The target is a DUF3768 domain-containing protein from Alphaproteobacteria.

Target sequence: MSGRDENTRACNIQAENRAAQIAALNDAFRAGASSGTFAITQGVIALGRGAVVQIMERVQSFTAFYTDNDPYGERDFGAFEWLGQLIYWKIDYYDRQMWQGSPDPADPAVTTRVLTIMLASEY

Starting nanobody, numbered sequentially along the chain: QVQLVESGGGLVQAGGSLRLSCAASGFSSSRRIVHWYRQAPGKEREWVAAISVVGGMTHYADSVKGRFTISRDNAKNTVYLQMNSLKPEDTAVYYCNVVQLLRGGDYDDYWGQGTQVTVSS

Modelled complex:
């Protein structure tokens, strides 16, 4: 095996490890084990307080990740139906000042995570 | 489909005030950062202020700190720039810029047409 083949394999492993690190941070945040901001859009709020509680529970327990909806392996997006409404949730990675995107989503020290719960039409 | 409409520019005496608006349509309600930039004749475009729509975190260029305030009205999908104690140096076309974060580290950005602010001495 050439050194070039070993370097390519090592880069692929590093990319997979980085995506796994990001996914673990996203899982912990979504489940409420780490700090961050949940944002709920006006469209979801309009469904009613009971609906918001049920939708939040569905987001926190979400596990339906597969290649088509999680192509980067970061577990940063999901969709589910709630009483005929298609609900999306998305974790966005901001820098600590929320001026731009995070310079490194795998590093919590430089990242502010925001999870937005929204209607599919608001995406 | 996505549109940004700036308004509120005009002519004002030094020391006066104006409020600029950036009204957005075709965006989601929350997943954005809004920036104001300005460009004076013969100068490069410069950044002025920013607000995250989620969280309401605000940032200002040193040249406008204490005089300008950026704010949001999420119900109207509108961001405001309140400009007080205006100086002739603030004369410029002011542009609204919306950044929407995407997956995989990508982003979209959108620009309005600009609104003229002229401050006379």
């Amino acid at each position: 095996m050439s050194g070039r083949d070993e370097n390519t394999r090592a880069c692929n492993i590093q990319a997979e490890n980085r995506a796994a690190q990001i996914a673990a941070l996203n899982d912990a945040f979504r489940a409420g084990a780490s700090s961050g901001t949940f944002a709920i859009t006006q469209g979801v709020i309009a469904l009613g307080r009971g609906a918001v509680v049920q939708i939040m529970e569905r987001v926190q327990s979400f596990t339906a990740f597969y290649t088509d909806n999680d192509p980067y392996g970061e577990r940063d997006f999901g969709a589910f139906e709630w009483l005929g409404q298609l609900i999306y949730w998305k974790i966005d990675y901001y820098d600590r000042q929320m001026w731009q995107g995070s310079p490194d989503p795998a590093d919590p020290a430089v990242t502010t995570r925001v999870l937005t719960i929204m209607l599919a039409s608001e995406y | 489909q996505v549109q940004l409409v700036e308004s509120g520019g005009g002519l004002v005496q030094a020391g006066g005030s104006l409020r600029l608006s950036c009204a957005a349509s075709g965006f989601s309600s929350s997943r954005r950062i809004v920036h104001w930039y300005r460009q004076a004749p013969g100068k490069e475009r410069e950044w002025v202020a920013a607000i995250s729509v989620v969280g309401g975190m605000t940032h200002y260029a040193d040249s406008v700190k204490g005089r300008f305030t950026i704010s949001r009205d999420n119900a109207k999908n509108t961001v405001y720039l309140q400009m007080n104690s205006l100086k002739p140096e603030d004369t410029a076309v002011y542009y609204c810029n919306v950044v929407q974060l995407l997956r995989g580290g990508d982003y979209d950005d959108y620009w309005g047409q600009g609104t003229q602010v002229t401050v006379s001495s």

All structures and binding outcomes here are computed, not measured.

## Step 1: CDR1 and position 101

Q: Binder Ser28 hydrogen-bonds to the target's Glu122 backbone, Ser29 and Arg32 graze the surface, and Leu101 rests on target Asp92, Tyr94 and Gly101. What happens with Ser28 to Asp, Ser29 to Lys, Arg32 to Met and Leu101 to Tyr?

A: The variant ranks far worse than the start, which remains the parent sequence. No reliable complex emerges to show why.

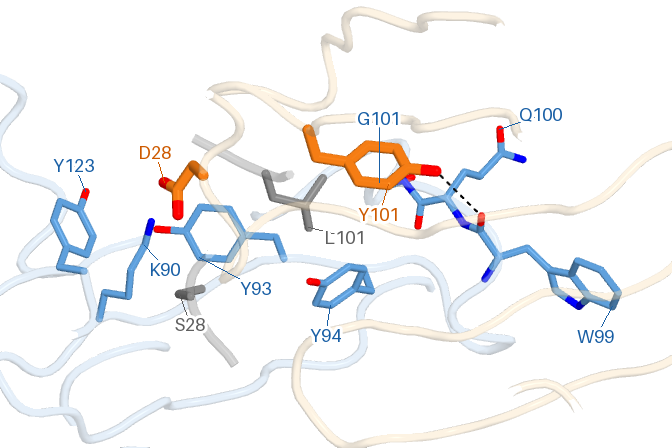
Leu101 to Tyr and Ser28 to Asp, with old side chains gray, new ones orange, and target residues including Tyr94 and Tyr123 blue. Each close-up shows one of several predicted models, with close polar atoms joined by dashes; the text counts only contacts that most of the models share.

## Step 2: All three loops

Q: Binder Ser28 holds target Glu122 and binder Met57 lies against target Met98, while the binder's Gln100 and Leu102 lack lasting contacts. How do Ser28 to Thr, Met57 to Leu, Gln100 to Glu and Leu102 to Gly fare?

A: The calculation strongly disfavors them, and they are dropped. Without a trustworthy pose, no single mutation can be blamed.

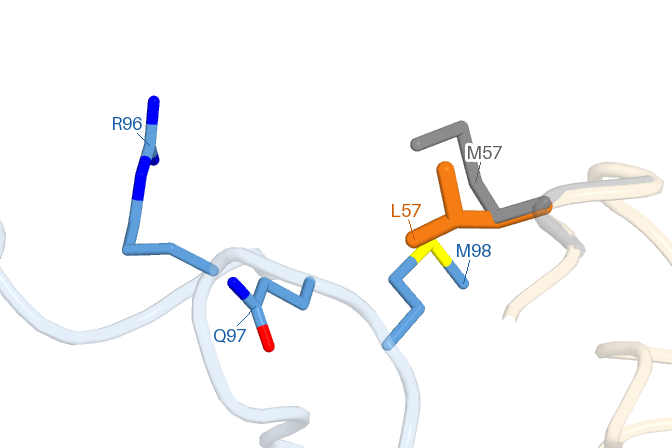
Met57 to Leu, overlaid on the parent pose near target Gln97 and Met98.

## Step 3: A serine and two valines

Q: Binder Val54 sits on target Ala39 and Val114, Ser28 meets target Glu122, and Val99 has no steady partner. What about Ser28 to Thr, Val54 to Ala and Val99 to Ile?

A: This design is predicted to bind much more weakly, so the parent sequence stays. Its placement is uncertain, though alanine may be too small to cover valine's hydrophobic patch.

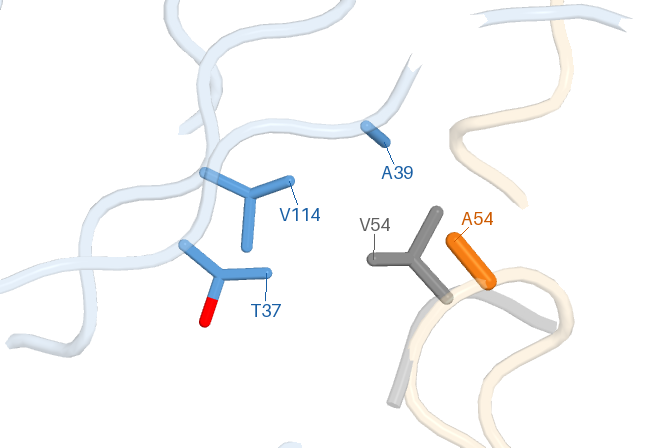
Val54 to Ala, overlaid on the parent pose near target Ala39 and Val114.

## Step 4: Positions 30 and 54

Q: Binder Ser30 brushes target Thr41 and Thr116, and Val54 covers target Ala39 and Val114. What follows from Ser30 to Thr and Val54 to Tyr?

A: The pair ranks worse and is discarded. The nanobody docks differently: Tyr54 hydrogen-bonds to target Asp92 and lies on Thr116 and Met118, while Thr30 grazes target Tyr123. The ring may not fit where valine sits.

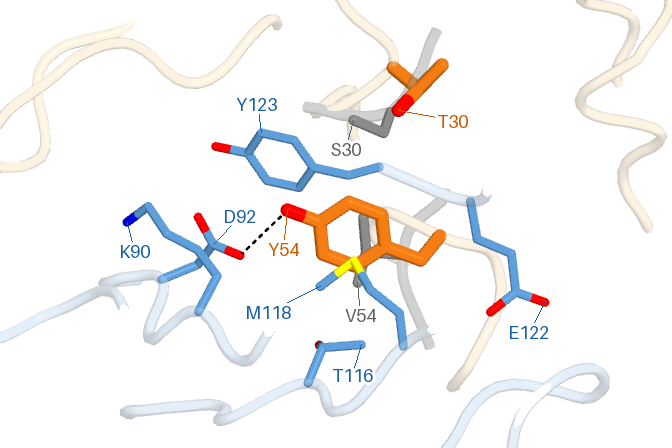
Val54 to Tyr and Ser30 to Thr near target Asp92, Met118 and Tyr123, with the old binder overlaid on the new pose.

## Step 5: Around CDR2

Q: Binder Ser52 touches target Met98, Val54 covers its hydrophobic patch, and the binder's Ser30 and Gln100 make little contact. How does the model treat Ser30 to Gly, Ser52 to Asn, Val54 to Ser and Gln100 to Glu?

A: A much weaker binder is expected, and the parent sequence stands. There is no dependable pose, but polar serine plausibly suits the patch poorly.

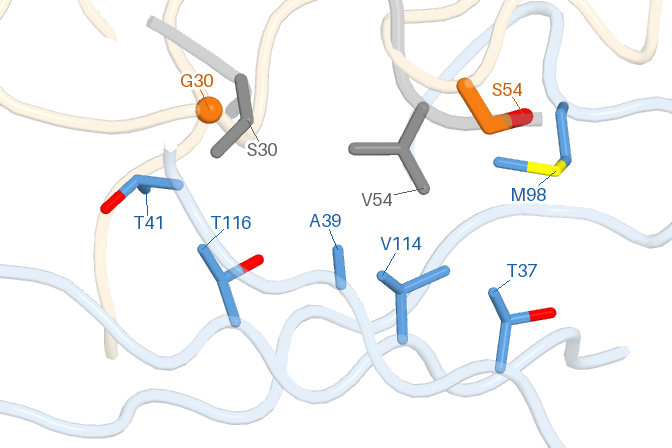
Val54 to Ser and Ser30 to Gly, overlaid on the parent pose near target Ala39, Thr41 and Val114.

## Step 6: Positions 52 and 55

Q: Binder Ser52 leans on target Met98, while Gly55 has no stable contact. What do Ser52 to Ala and Gly55 to Ile do?

A: The variant is predicted to bind more tightly and becomes the parent sequence. Both new residues touch target Met98, probably giving its greasy side chain a more hydrophobic surround. That seems to outweigh losses elsewhere, including binder Arg103's hydrogen bond to target Asn69.

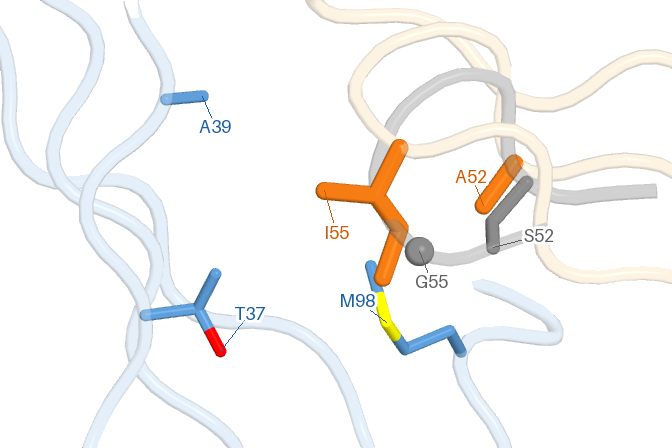
Ser52 to Ala and Gly55 to Ile beside target Thr37, Ala39 and Met98.

## Step 7: Position 33 and CDR3

Q: Binder Ile33 nestles against target Tyr94, Trp99 and Gln100, Leu101 meets target Asp92 and Tyr94, and Gly104 and Gly105 skim the surface. What of Ile33 to Thr, Leu101 to Phe, Gly104 to Arg and Gly105 to Asn?

A: The set ranks far worse and is dropped. Phe101, Arg104 and Asn105 all add contacts, but Thr33 scarcely reaches target Tyr94 and Trp99. Lost hydrophobic packing on those rings may outweigh the additions.

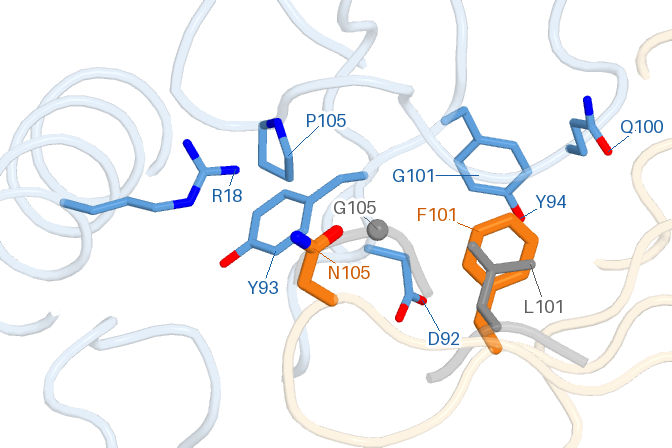
Leu101 to Phe and Gly105 to Asn near target Tyr93, Tyr94 and Pro105.

## Step 8: Positions 28 and 57

Q: Binder Ser28 now hydrogen-bonds to the target's Tyr123 backbone, and Met57 touches target Met98. Where do Ser28 to Pro and Met57 to Val lead?

A: The design ranks about the same, so the parent sequence is kept. Pro28 only brushes target Tyr123, while Val57 still reaches target Met98, suggesting that a shorter hydrophobic side chain suffices there.

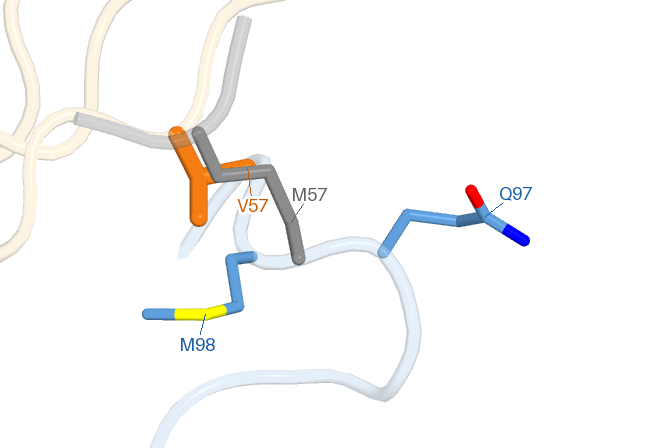
Met57 to Val beside target Gln97 and Met98.

## Step 9: Positions 30, 101 and 106

Q: Binder Leu101 lies on target Asp92 and Tyr94, Ser30 grazes target Tyr94 and Thr116, and Asp106 has no steady partner. How do Ser30 to Gly, Leu101 to Met and Asp106 to Glu compare?

A: The calculation favors them, and all three carry forward. Met101 keeps leucine's partners, while Gly30 and Glu106 make no lasting contact. The binder's Leu102 backbone gains a hydrogen bond to target Lys90, and Arg103 regains target Asn69. Flexible methionine may let CDR3 settle, though its effect is not isolated.

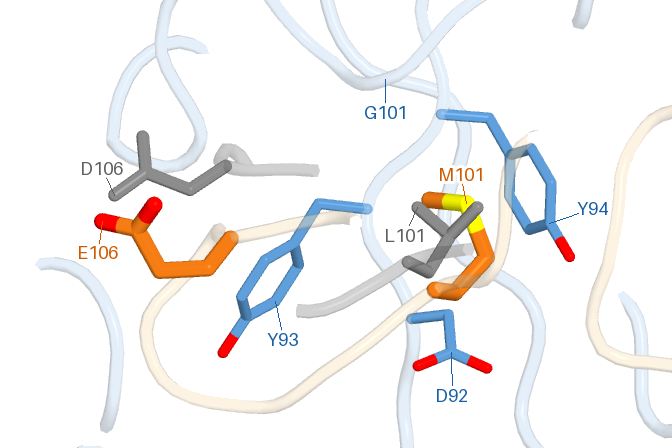
Leu101 to Met and Asp106 to Glu with target Asp92 and Tyr94.

## Step 10: Across the loops

Q: Binder Ser28 and Tyr107 now touch the target only lightly, Met57 meets target Met98, and Leu102's backbone bonds to target Lys90. What comes of Ser28 to Thr, Met57 to Val, Leu102 to Gly and Tyr107 to Ser?

A: The result is expected to be a stronger binder and becomes the parent sequence. Thr28 rests against target Glu122 and hydrogen-bonds to its backbone, Val57 and Gly102 preserve the earlier contacts, and Ser107 has no steady partner. Firmer anchoring of CDR1 may contribute, but the four share the credit.

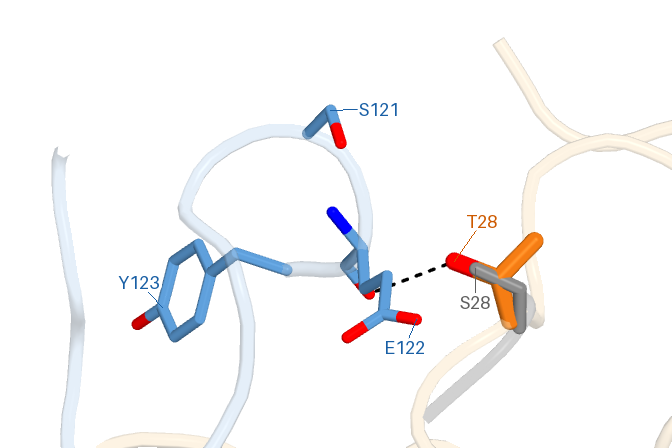
Ser28 to Thr beside target Ser121, Glu122 and Tyr123.

## Step 11: CDR1 and CDR2

Q: Binder Ser29 pairs its backbone with target Glu122, Ile33 and Val54 both contact target Tyr94, and Ala50 grazes target Trp99. What happens with Ser29 to Thr, Ile33 to Val, Ala50 to Val and Val54 to Pro?

A: Predicted binding is much weaker, and nothing is kept. No convincing pose emerges. Proline might distort CDR2, and shortening residue 33 might loosen its packing.

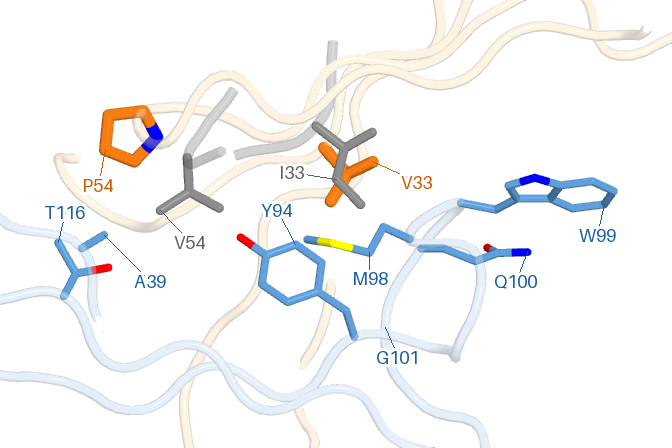
Ile33 to Val and Val54 to Pro with target Tyr94, Met98 and Trp99.

## Step 12: Two arginines and two other sites

Q: Binder Arg103 forms salt bridges with target Asp70 and Asp76. Binder Ser29, Arg32 and Ile55 respectively hold target Glu122, graze Tyr94 and touch Met98. What about Ser29 to Val, Arg32 to Ile, Ile55 to Leu and Arg103 to Met?

A: The ranking hardly moves, and the parent sequence stays. Val29 keeps the backbone bond and Leu55 adds target Thr37. Met103 loses the salt bridges but still lies against target Tyr72, Phe77 and Lys90. Packing may matter more than charge here, or a new bond from binder Gly104 to target Asp76 may compensate.

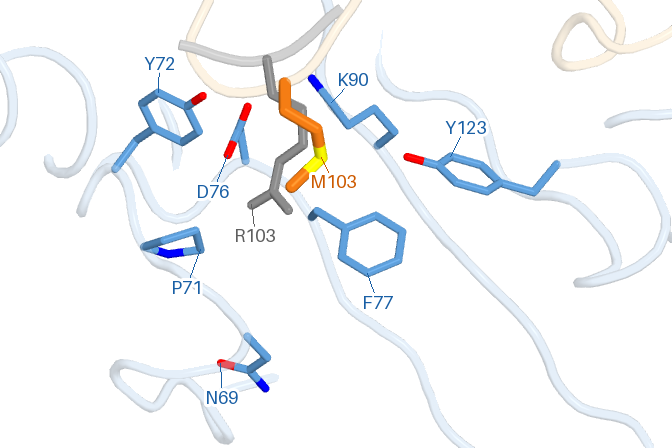
Arg103 to Met among target Tyr72, Asp76, Phe77 and Lys90.

## Step 13: Positions 30, 31 and 104

Q: Binder Arg31 forms a salt bridge with target Asp92 and lies along Lys90, Thr116 and Met118, while binder Gly30 and Gly104 make little contact. How do Gly30 to Glu, Arg31 to Thr and Gly104 to Phe fare?

A: They are heavily disfavored and set aside. Thr31 hydrogen-bonds to target Lys90, Phe104 meets target Tyr72, and Glu30 grazes target Thr41. The salt bridge and CDR1's bonds to target Glu122 disappear, a likely source of the decline.

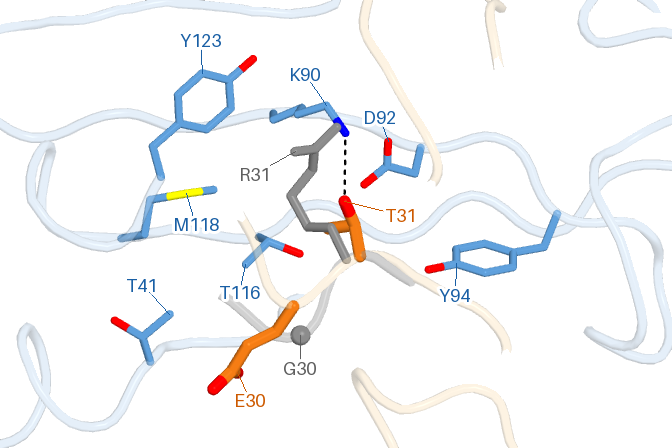
Arg31 to Thr and Gly30 to Glu near target Thr41, Lys90 and Asp92.

## Step 14: Positions 52 and 107

Q: Binder Ala52 touches target Met98, and Ser107 has no lasting contact. What do Ala52 to Leu and Ser107 to Tyr bring?

A: The pair ranks far worse, leaving the parent sequence in place. Tyr107 finds no steady partner. Leu52 reaches target Tyr94 as well as Met98, but binder Val54 loses target Tyr94 and Val114, so leucine probably crowds out its neighbor.

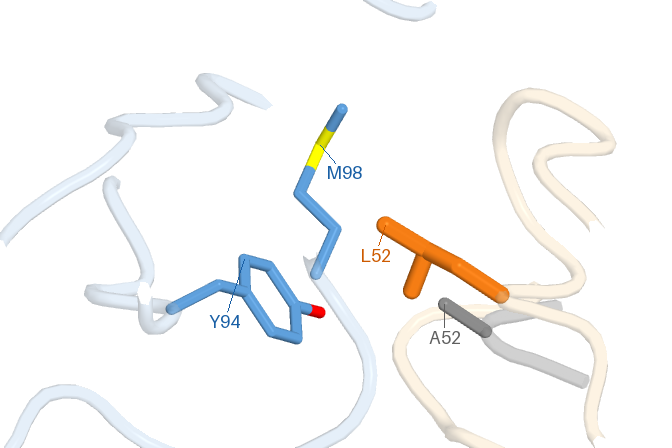
Ala52 to Leu beside target Tyr94 and Met98.

## Step 15: Positions 29, 31 and 55

Q: Binder Ser29, Arg31 and Ile55 engage target Glu122, Asp92 and Met98 respectively. What follows from Ser29 to Thr, Arg31 to Tyr and Ile55 to Thr?

A: The variant is predicted to bind far more weakly and is dropped. Both new threonines retain those partners, but Tyr31 touches target Asp92 without a salt bridge, and binder Thr28 releases target Glu122. As in step 13, the missing positive charge is a plausible cause.

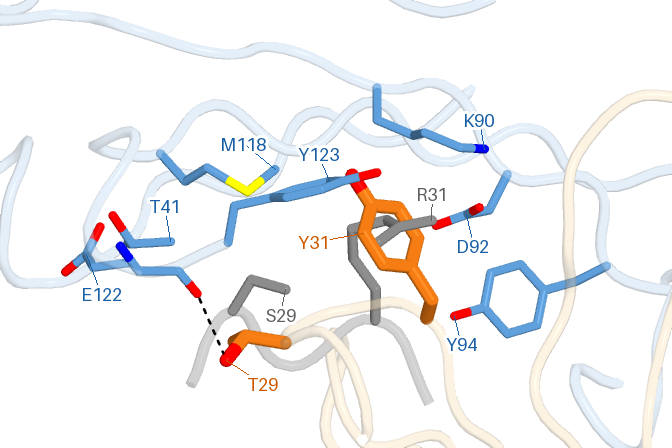
Arg31 to Tyr and Ser29 to Thr near target Lys90, Asp92 and Glu122.

## Step 16: Positions 28 and 101

Q: Binder Thr28 bonds to target Glu122, and Met101 rests on target Asp92 and Tyr94. How do Thr28 to His and Met101 to Arg rank?

A: They rank far worse, and neither is kept. The model cannot place the binder reliably, so the cause remains open.

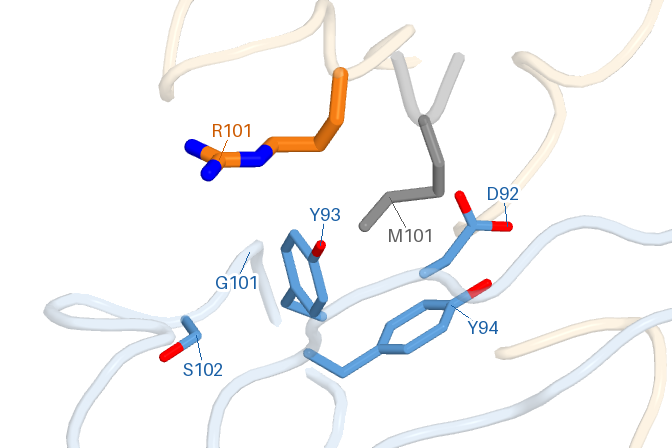
Met101 to Arg, overlaid on the parent pose near target Asp92 and Tyr94.

## What the predictions favor

The best design comes from step 10 and carries the mutations of steps 6, 9 and 10. It ranks far better than the start, with a confidently predicted interface.

Final sequence: QVQLVESGGGLVQAGGSLRLSCAASGFTSGRRIVHWYRQAPGKEREWVAAIAVVIGVTHYADSVKGRFTISRDNAKNTVYLQMNSLKPEDTAVYYCNVVQMGRGGESDDYWGQGTQVTVSS

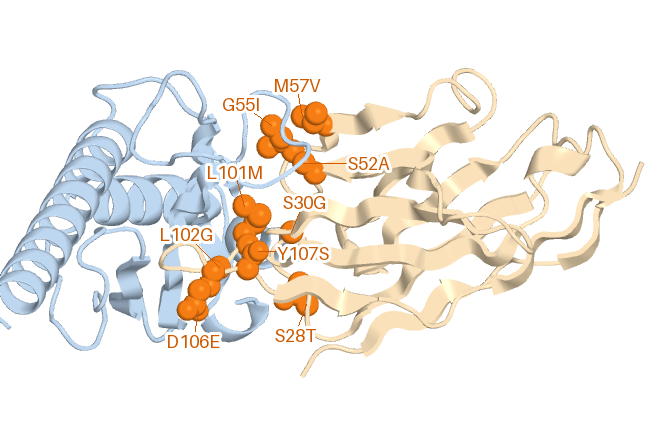
The final complex, with the target pale blue, the binder pale orange, and side chains that differ from the start as orange spheres.

The predictions favor a close, largely hydrophobic fit around target Tyr94, Met98 and Trp99. Binder Ala52, Ile55 and Val57 surround the methionine; Ile33, His35, Trp47 and His59 meet the tryptophan; and Val54 and flexible Met101 cover the tyrosine.

Polar contacts complete the modelled interface. Binder Arg31 pairs with target Asp92, Thr28 and Ser29 bond to the target's Glu122 backbone, and Gly102's backbone bonds to target Lys90. Binder position 103 appears to suit a long side chain against target Tyr72 and Phe77, either arginine or methionine.

The calculation disfavors designs that replace binder Arg31, Ile33 or Val54, put a bulky residue at 52, or put an aromatic or arginine at 101. These mutations always come with others, so each warning is an inference.